Q: How does a nanobody grip a site where greasy aromatic rings sit beside serines and a strand's polar backbone? It has to cover the rings while replacing the hydrogen bonds that the polar groups make with water.

The target is an ATPase from Clostridioides, possibly just one domain: MTTTTKNRFYDYVQENLNKYVEVHSYFSSCPLYGEIIEADSLSITLCSRYIDESNPTLNETYTLYLPLSSIISIRTL

The starting nanobody is: QVQLQESGGGLVQAGGSLRLSCAASGFASSSFGSGWYRQAPGKEREFVAAINSGDIPNYADSVKGRFTISRDNAKNTVYLQMNSLKPEDTAVYYCAALYPRKGVMRFYWGQGTQVTVSS

This is the structural model for those sequences.
Amino acid sequence: MTTTTKNRFYDYVQENLNKYVEVHSYFSSCPLYGEIIEADSLSITLCSRYIDESNPTLNETYTLYLPLSSIISIRTL
Amino acid sequence: QVQLQESGGGLVQAGGSLRLSCAASGFASSSFGSGWYRQAPGKEREFVAAINSGDIPNYADSVKGRFTISRDNAKNTVYLQMNSLKPEDTAVYYCAALYPRKGVMRFYWGQGTQVTVSS
């Protein structure tokens, strides 16, 4: 494995595992949201949930797999 | 089946031009955004350019003013016009698209097309 400089967001995502974040990406016109449930040197996994208390069969989990190199900015909410 | 197919790579002299195309198929709806990465031998894959779902382009500093990304939504095709090519642009170019499917949003990648710029 070639060792080079780490992505500029690497330390931030490691420090904020399990926190809910807002992400702006080169690939999306809208902000992306979720809890950082997993991170490695190249990518993060965000998870968000939709809960319908009236009808739990509509509950959903949304998962987003993002390369760090696709990210413009991240902040915790 | 989501598939991305690159075309347009090849060998070109420094100062020359190439146009890459990326045709997408198997999407139930339009992608959120599409773009290009590249990987030179011995280096990490790096961002080149992207056009988001609002048709706003973004470019890596190393290619600004020389490369232009565009999209034809009717054909689900993204183009990268590469002008004033330099030997440093030599790499395998990968098409990428961000696409939601059944509760999962992820990047889909093509197999890559080689661009070689001779001095």

A: Every structure here, like every gain, loss or tie, is computed rather than measured. Numbering is sequential along each chain, with no antibody scheme. At the start, binder Y37, F47, A50, A96, L98 and F107 gather around target F27, on a loop. The binder's CDR2 meets target Y26 through S29, while its CDR3 pairs backbone to backbone with target T63 and Y65.

Q: In the first round, does the binder attach better after N52->Y/M105->S/F107->W?

A: No, it is predicted to attach far less well. Originally, binder N52 lies against target F27, S28 and S29, binder M105 against target L64, and binder F107 against target F27, L66, P67 and S70. Larger rings may crowd the site, and serine offers little nonpolar surface, but the variant has no reliable placement to confirm either idea.

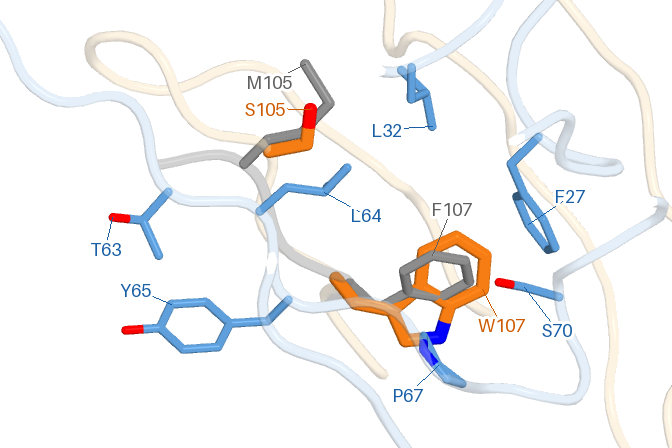
F107->W/M105->S is overlaid on the earlier pose near target F27, L64 and P67, with old side chains gray, new ones orange and target residues blue. Only one of the repeated predictions is pictured each time, with dashes for its possible hydrogen bonds; the text goes by what most predictions agree on, which may be fewer bonds.

Q: Is F32->Q/N58->Y/G103->R a gain or a loss for binding?

A: A large predicted gain, and it becomes the best design so far. In CDR2, Y58 keeps the contact with target Y26 and also reaches I72. In CDR3, R103 keeps the backbone bond to target T63 and lays a side chain, which glycine lacks, against E60 and Y62. Binder Q32 only grazes the target loop. Elsewhere, binder Y37 gains a hydrogen bond to target S69, and binder N52 leaves target F27. The added coverage plausibly helps, though no substitution can take sole credit.

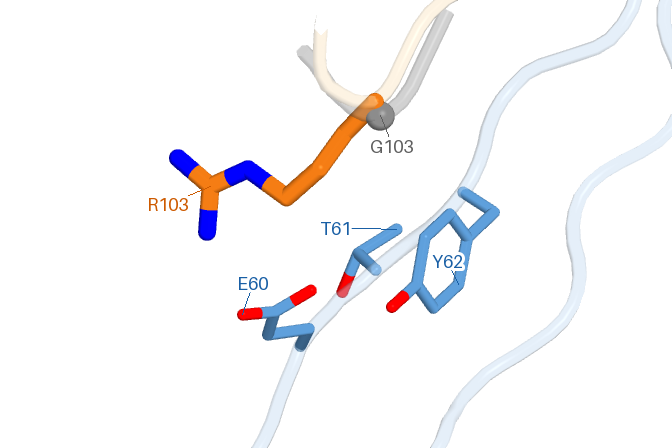
G103->R is shown beside target E60, T61 and Y62.

Q: Does N52->L/A97->V/R106->Y undermine what that design does well?

A: Yes, severely, in the prediction, and no dependable pose emerges. Leucine removes a polar group beside target S28 and S29, valine enlarges a residue that skims target F27, and tyrosine replaces the arginine resting on target Y65. Any of these could be responsible.

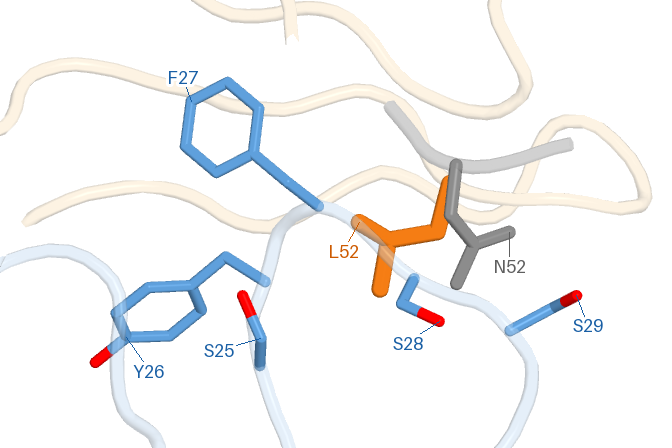
N52->L is overlaid on the earlier pose beside target F27, S28 and S29.

Q: Does the binder attach better after S34->T/N52->W/F107->V?

A: No, predicted binding is far weaker, and the new contacts are uncertain. Binder S34 has little contact to lose. Tryptophan may be too bulky beside target S28 and S29, and valine too short to span target F27, P67 and S70 as binder F107 does.

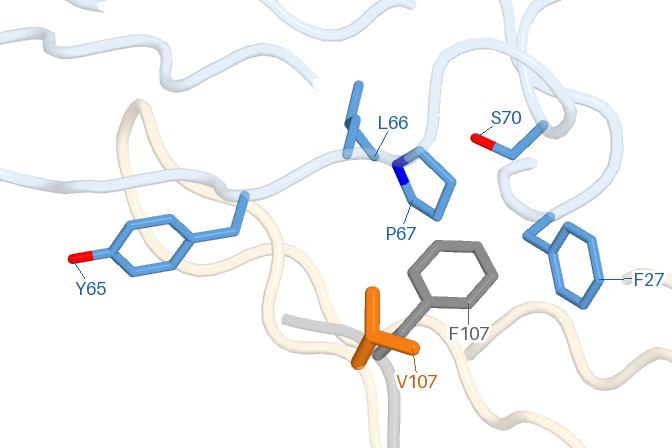
F107->V is overlaid on the earlier pose near target F27, P67 and S70.

Q: Is A50->F/A96->L/V104->G a gain or a loss?

A: A large computed loss, with no settled placement. Both binder alanines already touch target F27, so bigger side chains may fill the space that ring needs. Glycine also removes the side chain lying on target Y65.

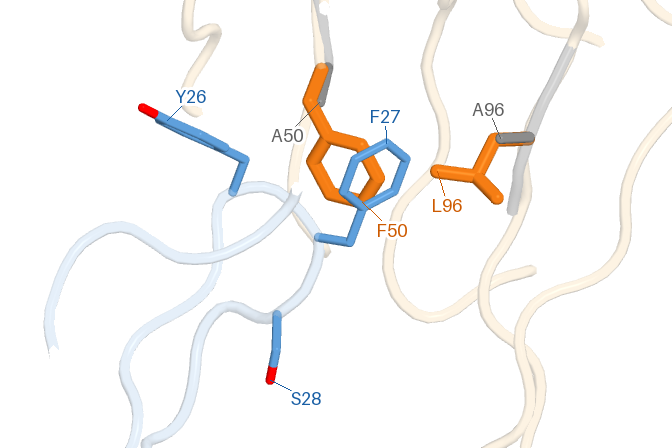
A50->F/A96->L is overlaid on the earlier pose around target Y26, F27 and S28.

Q: Does M105->W/R106->Y/F107->R undermine the best design so far?

A: Yes, it is predicted to do so badly. This CDR3 stretch normally covers target L64, Y65, F27 and P67. Putting a charge against the last two is probably costly, but without a trustworthy pose the cause stays open.

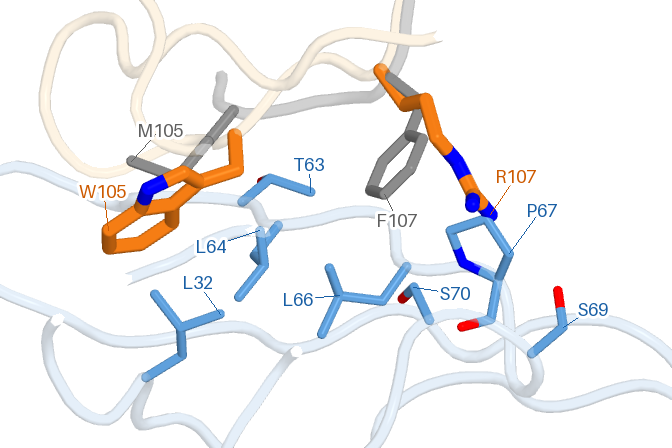
M105->W/F107->R is overlaid on the earlier pose near target L64, P67 and S70.

Q: Does the binder attach better after A96->W/R103->H/R106->Y?

A: No, it is expected to attach far less well, and it cannot be placed reliably. Tryptophan may crowd target F27, histidine has less reach toward target E60, and tyrosine changes the partner of target Y65.

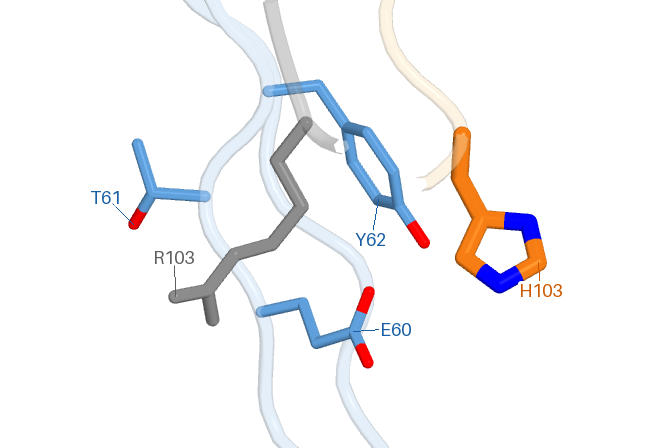
R103->H is overlaid on the earlier pose beside target E60, T61 and Y62.

Q: Is Q32->L/N52->T/R106->Y a gain or a loss?

A: A large modelled loss. The leucine settles against target S28 and the threonine hydrogen-bonds to target S29, but binder Y106 loses hold of target Y65. The hydrogen bonds from binder Y37 to target S69 and binder S53 to target S29 also disappear. The new loop contacts apparently fail to compensate.

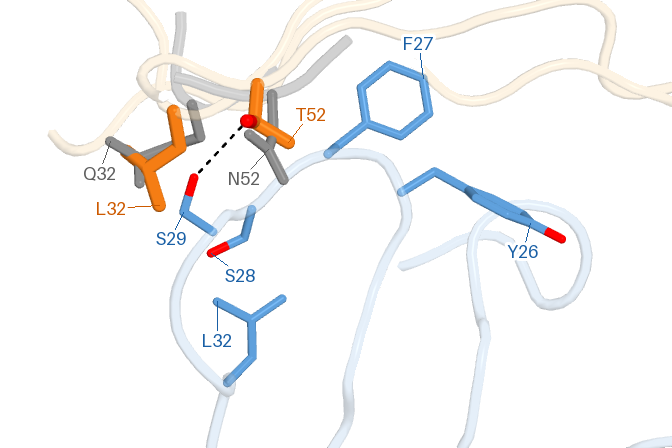
N52->T/Q32->L is shown with target F27, S28 and S29.

Q: Does Q32->W/Y58->V/R103->K undermine the best design so far?

A: Yes, predicted binding falls. Binder K103 forms a salt bridge with target E60, but the tryptophan finds no lasting partner and the shorter valine misses target I72. Target F27 loses its backbone bond to binder G33 and its contact with binder F47, while binder Y37 shifts its hydrogen bond to the backbone of target S69. A looser hold around the loop may outweigh the charge pair.

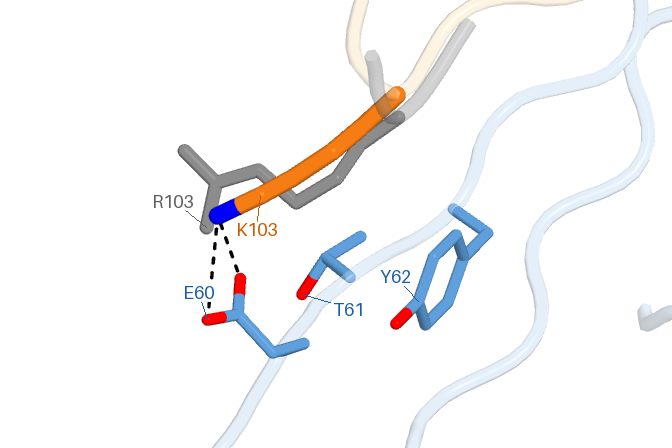
R103->K is shown beside target E60, T61 and Y62.

Q: Does the binder attach better after S34->R/S53->R/Y58->F?

A: No, it is predicted to attach about as before, so these are not kept. Binder F58 still covers target Y26 and I72, suggesting that the ring matters more than the hydroxyl. Binder R34 only brushes target F27, binder R53 gives up the hydrogen bond to target S29, and binder E44 picks up target T4.

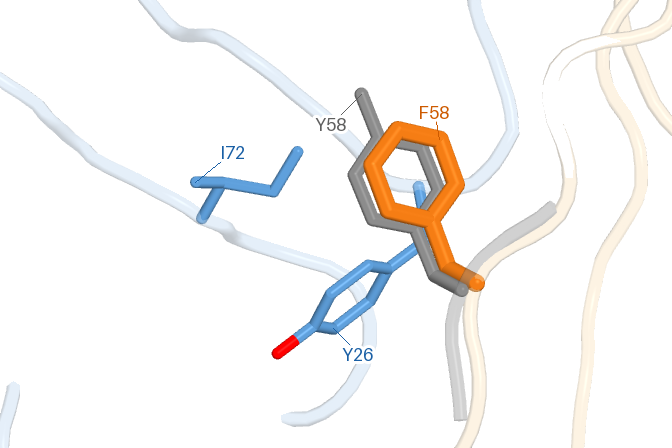
Y58->F is shown with target Y26 and I72.

Q: Is S30->G/V104->R/R106->E a gain or a loss?

A: Seemingly a loss, by the prediction. Binder position 30 stays off the interface, while the other two leave target Y65: the arginine moves to target Y62 and the glutamate merely skims L64. Both backbone bonds to target T63 vanish, as does the contact with E60. New contacts with target L32, Y50 and P67 appear not to offset the disturbed strand pairing.

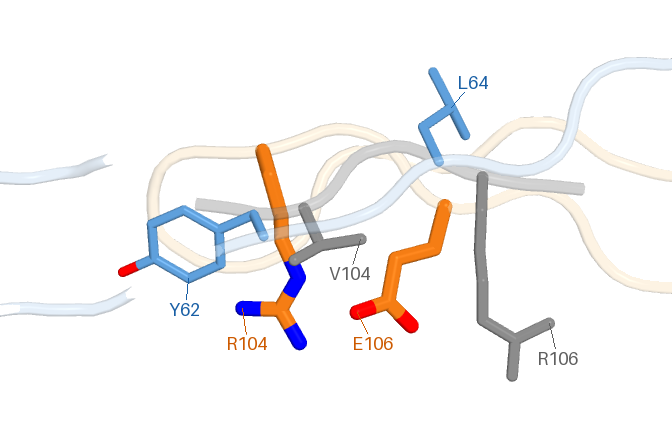
V104->R/R106->E is shown near target Y62 and L64, with the old binder overlaid on the new pose.

Q: Does A50->V/N52->R/R103->H undermine the best design so far?

A: Yes, the computed setback is large. The valine keeps target Y26 and F27, the arginine shifts from target S29 toward those rings, and the histidine keeps target Y62 and T63 but misses E60. Binder Y37 and S53 lose their hydrogen bonds, and binder Y58 loses target I72. Extra bulk by the loop may be displacing its neighbours.

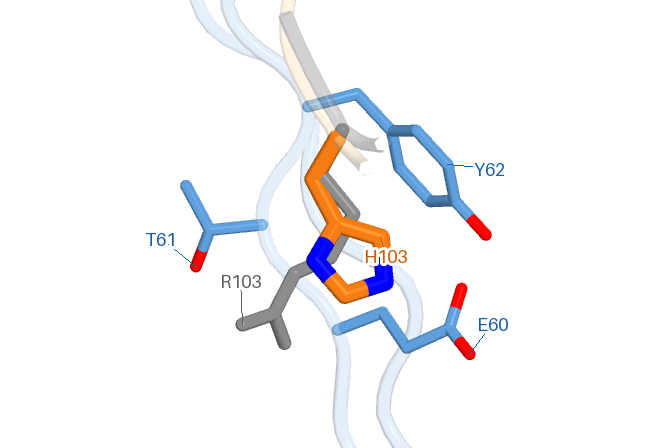
R103->H is shown beside target E60, T61 and Y62.

Q: Does the binder attach better after Q32->L/V104->R/M105->A?

A: No, modelled binding is far weaker. The leucine hardly meets the target loop, and the arginine trades target Y65 for T63. Binder A105 no longer holds target L64 or bonds to the strand's backbone. Binder R103 also loses its backbone bond, and binder R106 leaves target Y65, so CDR3 seems to peel away.

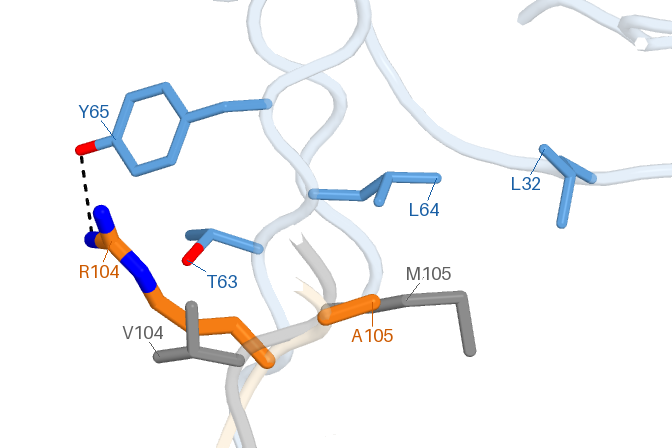
M105->A/V104->R is shown with target T63, L64 and Y65.

Q: Is S31->I/S34->M/P57->T a gain or a loss?

A: A predicted gain, and all three carry forward into the best design so far. Binder I31 in CDR1 and T57 in CDR2 make no persistent target contact, and binder M34 only grazes target F27, just like the residues they replace. The contacts do not explain this improvement.

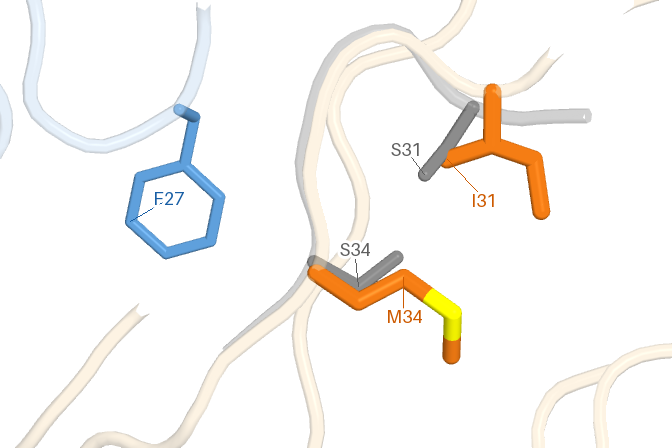
S34->M/S31->I is shown with target F27.

Q: Does Q32->W/A50->V/Y58->F undermine that updated design?

A: Yes, predicted binding drops sharply. The tryptophan gains contact with target S28, C30 and L32, and the other two keep their partners. Only the contact between binder L98 and target L66 is lost, which hardly explains so large a drop. Crowding by valine near target F27 is one possibility.

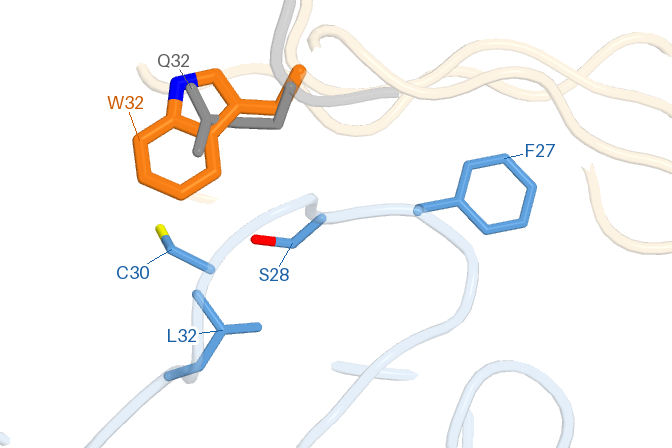
Q32->W is shown with target F27, S28, C30 and L32.

Q: Does the binder attach better after L98->M/R103->H/M105->A?

A: No, it is expected to attach less well. Binder M98 keeps target F27 but swaps L66 for L32. Binder R103 by now forms a salt bridge with target E60, which histidine replaces with a hydrogen bond. Binder A105 keeps both backbone bonds this time but again loses target L64, so strand pairing alone may not suffice.

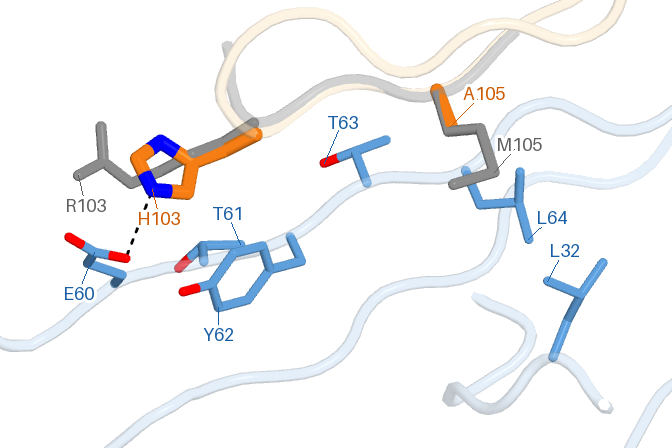
R103->H/M105->A is shown with target E60, Y62, T63 and L64.

Q: Is G33->K/R103->I/M105->L a gain or a loss?

A: A large predicted loss, with no credible pose. Binder G33 bonds to the backbone of target F27, where a lysine may not fit. Isoleucine cannot pair with the charge of target E60, and branched leucine may suit target L64 less than flexible methionine.

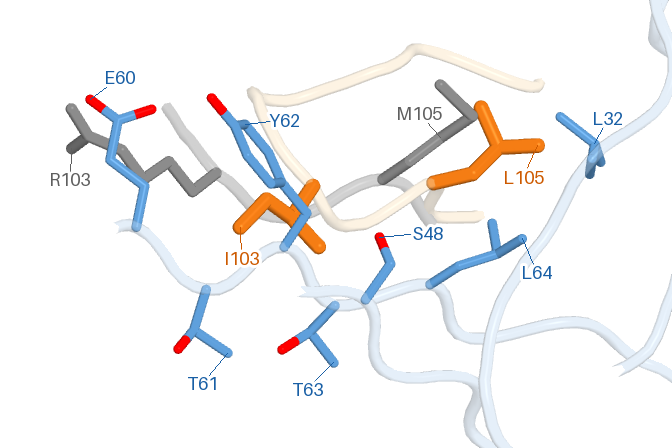
M105->L/R103->I is overlaid on the earlier pose near target E60, Y62 and L64.

Q: Which design is best overall?

A: The one combining F32->Q/N58->Y/G103->R with S31->I/S34->M/P57->T. It is predicted to bind far better than the start, with a confidently modelled interface.

Its sequence is: QVQLQESGGGLVQAGGSLRLSCAASGFASSIQGMGWYRQAPGKEREFVAAINSGDITYYADSVKGRFTISRDNAKNTVYLQMNSLKPEDTAVYYCAALYPRKRVMRFYWGQGTQVTVSS

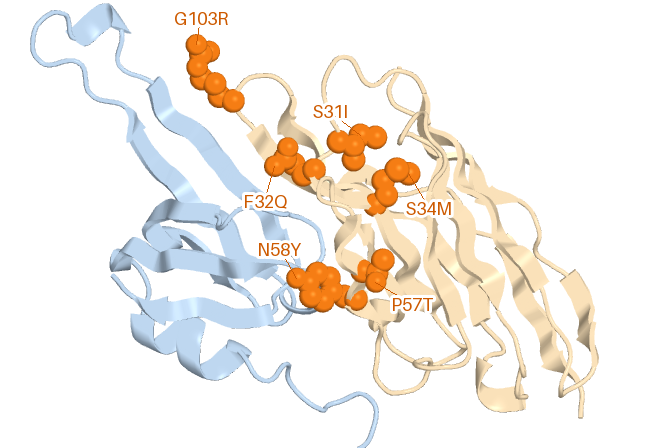
The final complex has the target pale blue, the binder pale orange and the side chains that differ from the start as orange spheres.

Q: What does this target want from a binder?

A: The predictions favor a pocket around target F27, lined by binder Y37, F47, L98 and F107, with small residues at G33, A50 and A96. They favor compact, polar N52 beside the target's loop serines, and an aromatic ring at binder position 58 to span target Y26 and I72.

Along the strand, they favor backbone pairing with target T63 and Y65, supported by side chains: a long, positive one at binder 103 for target E60 and Y62, methionine at binder 105 for target L64, and binder V104 and R106 for target Y65. Binder I31, M34 and T57 are favored as a group, for unclear reasons.

They disfavor crowding the pocket, replacing binder F107, and giving up strand contacts for new ones elsewhere. Because the substitutions come in groups, each preference at a single position remains an inference.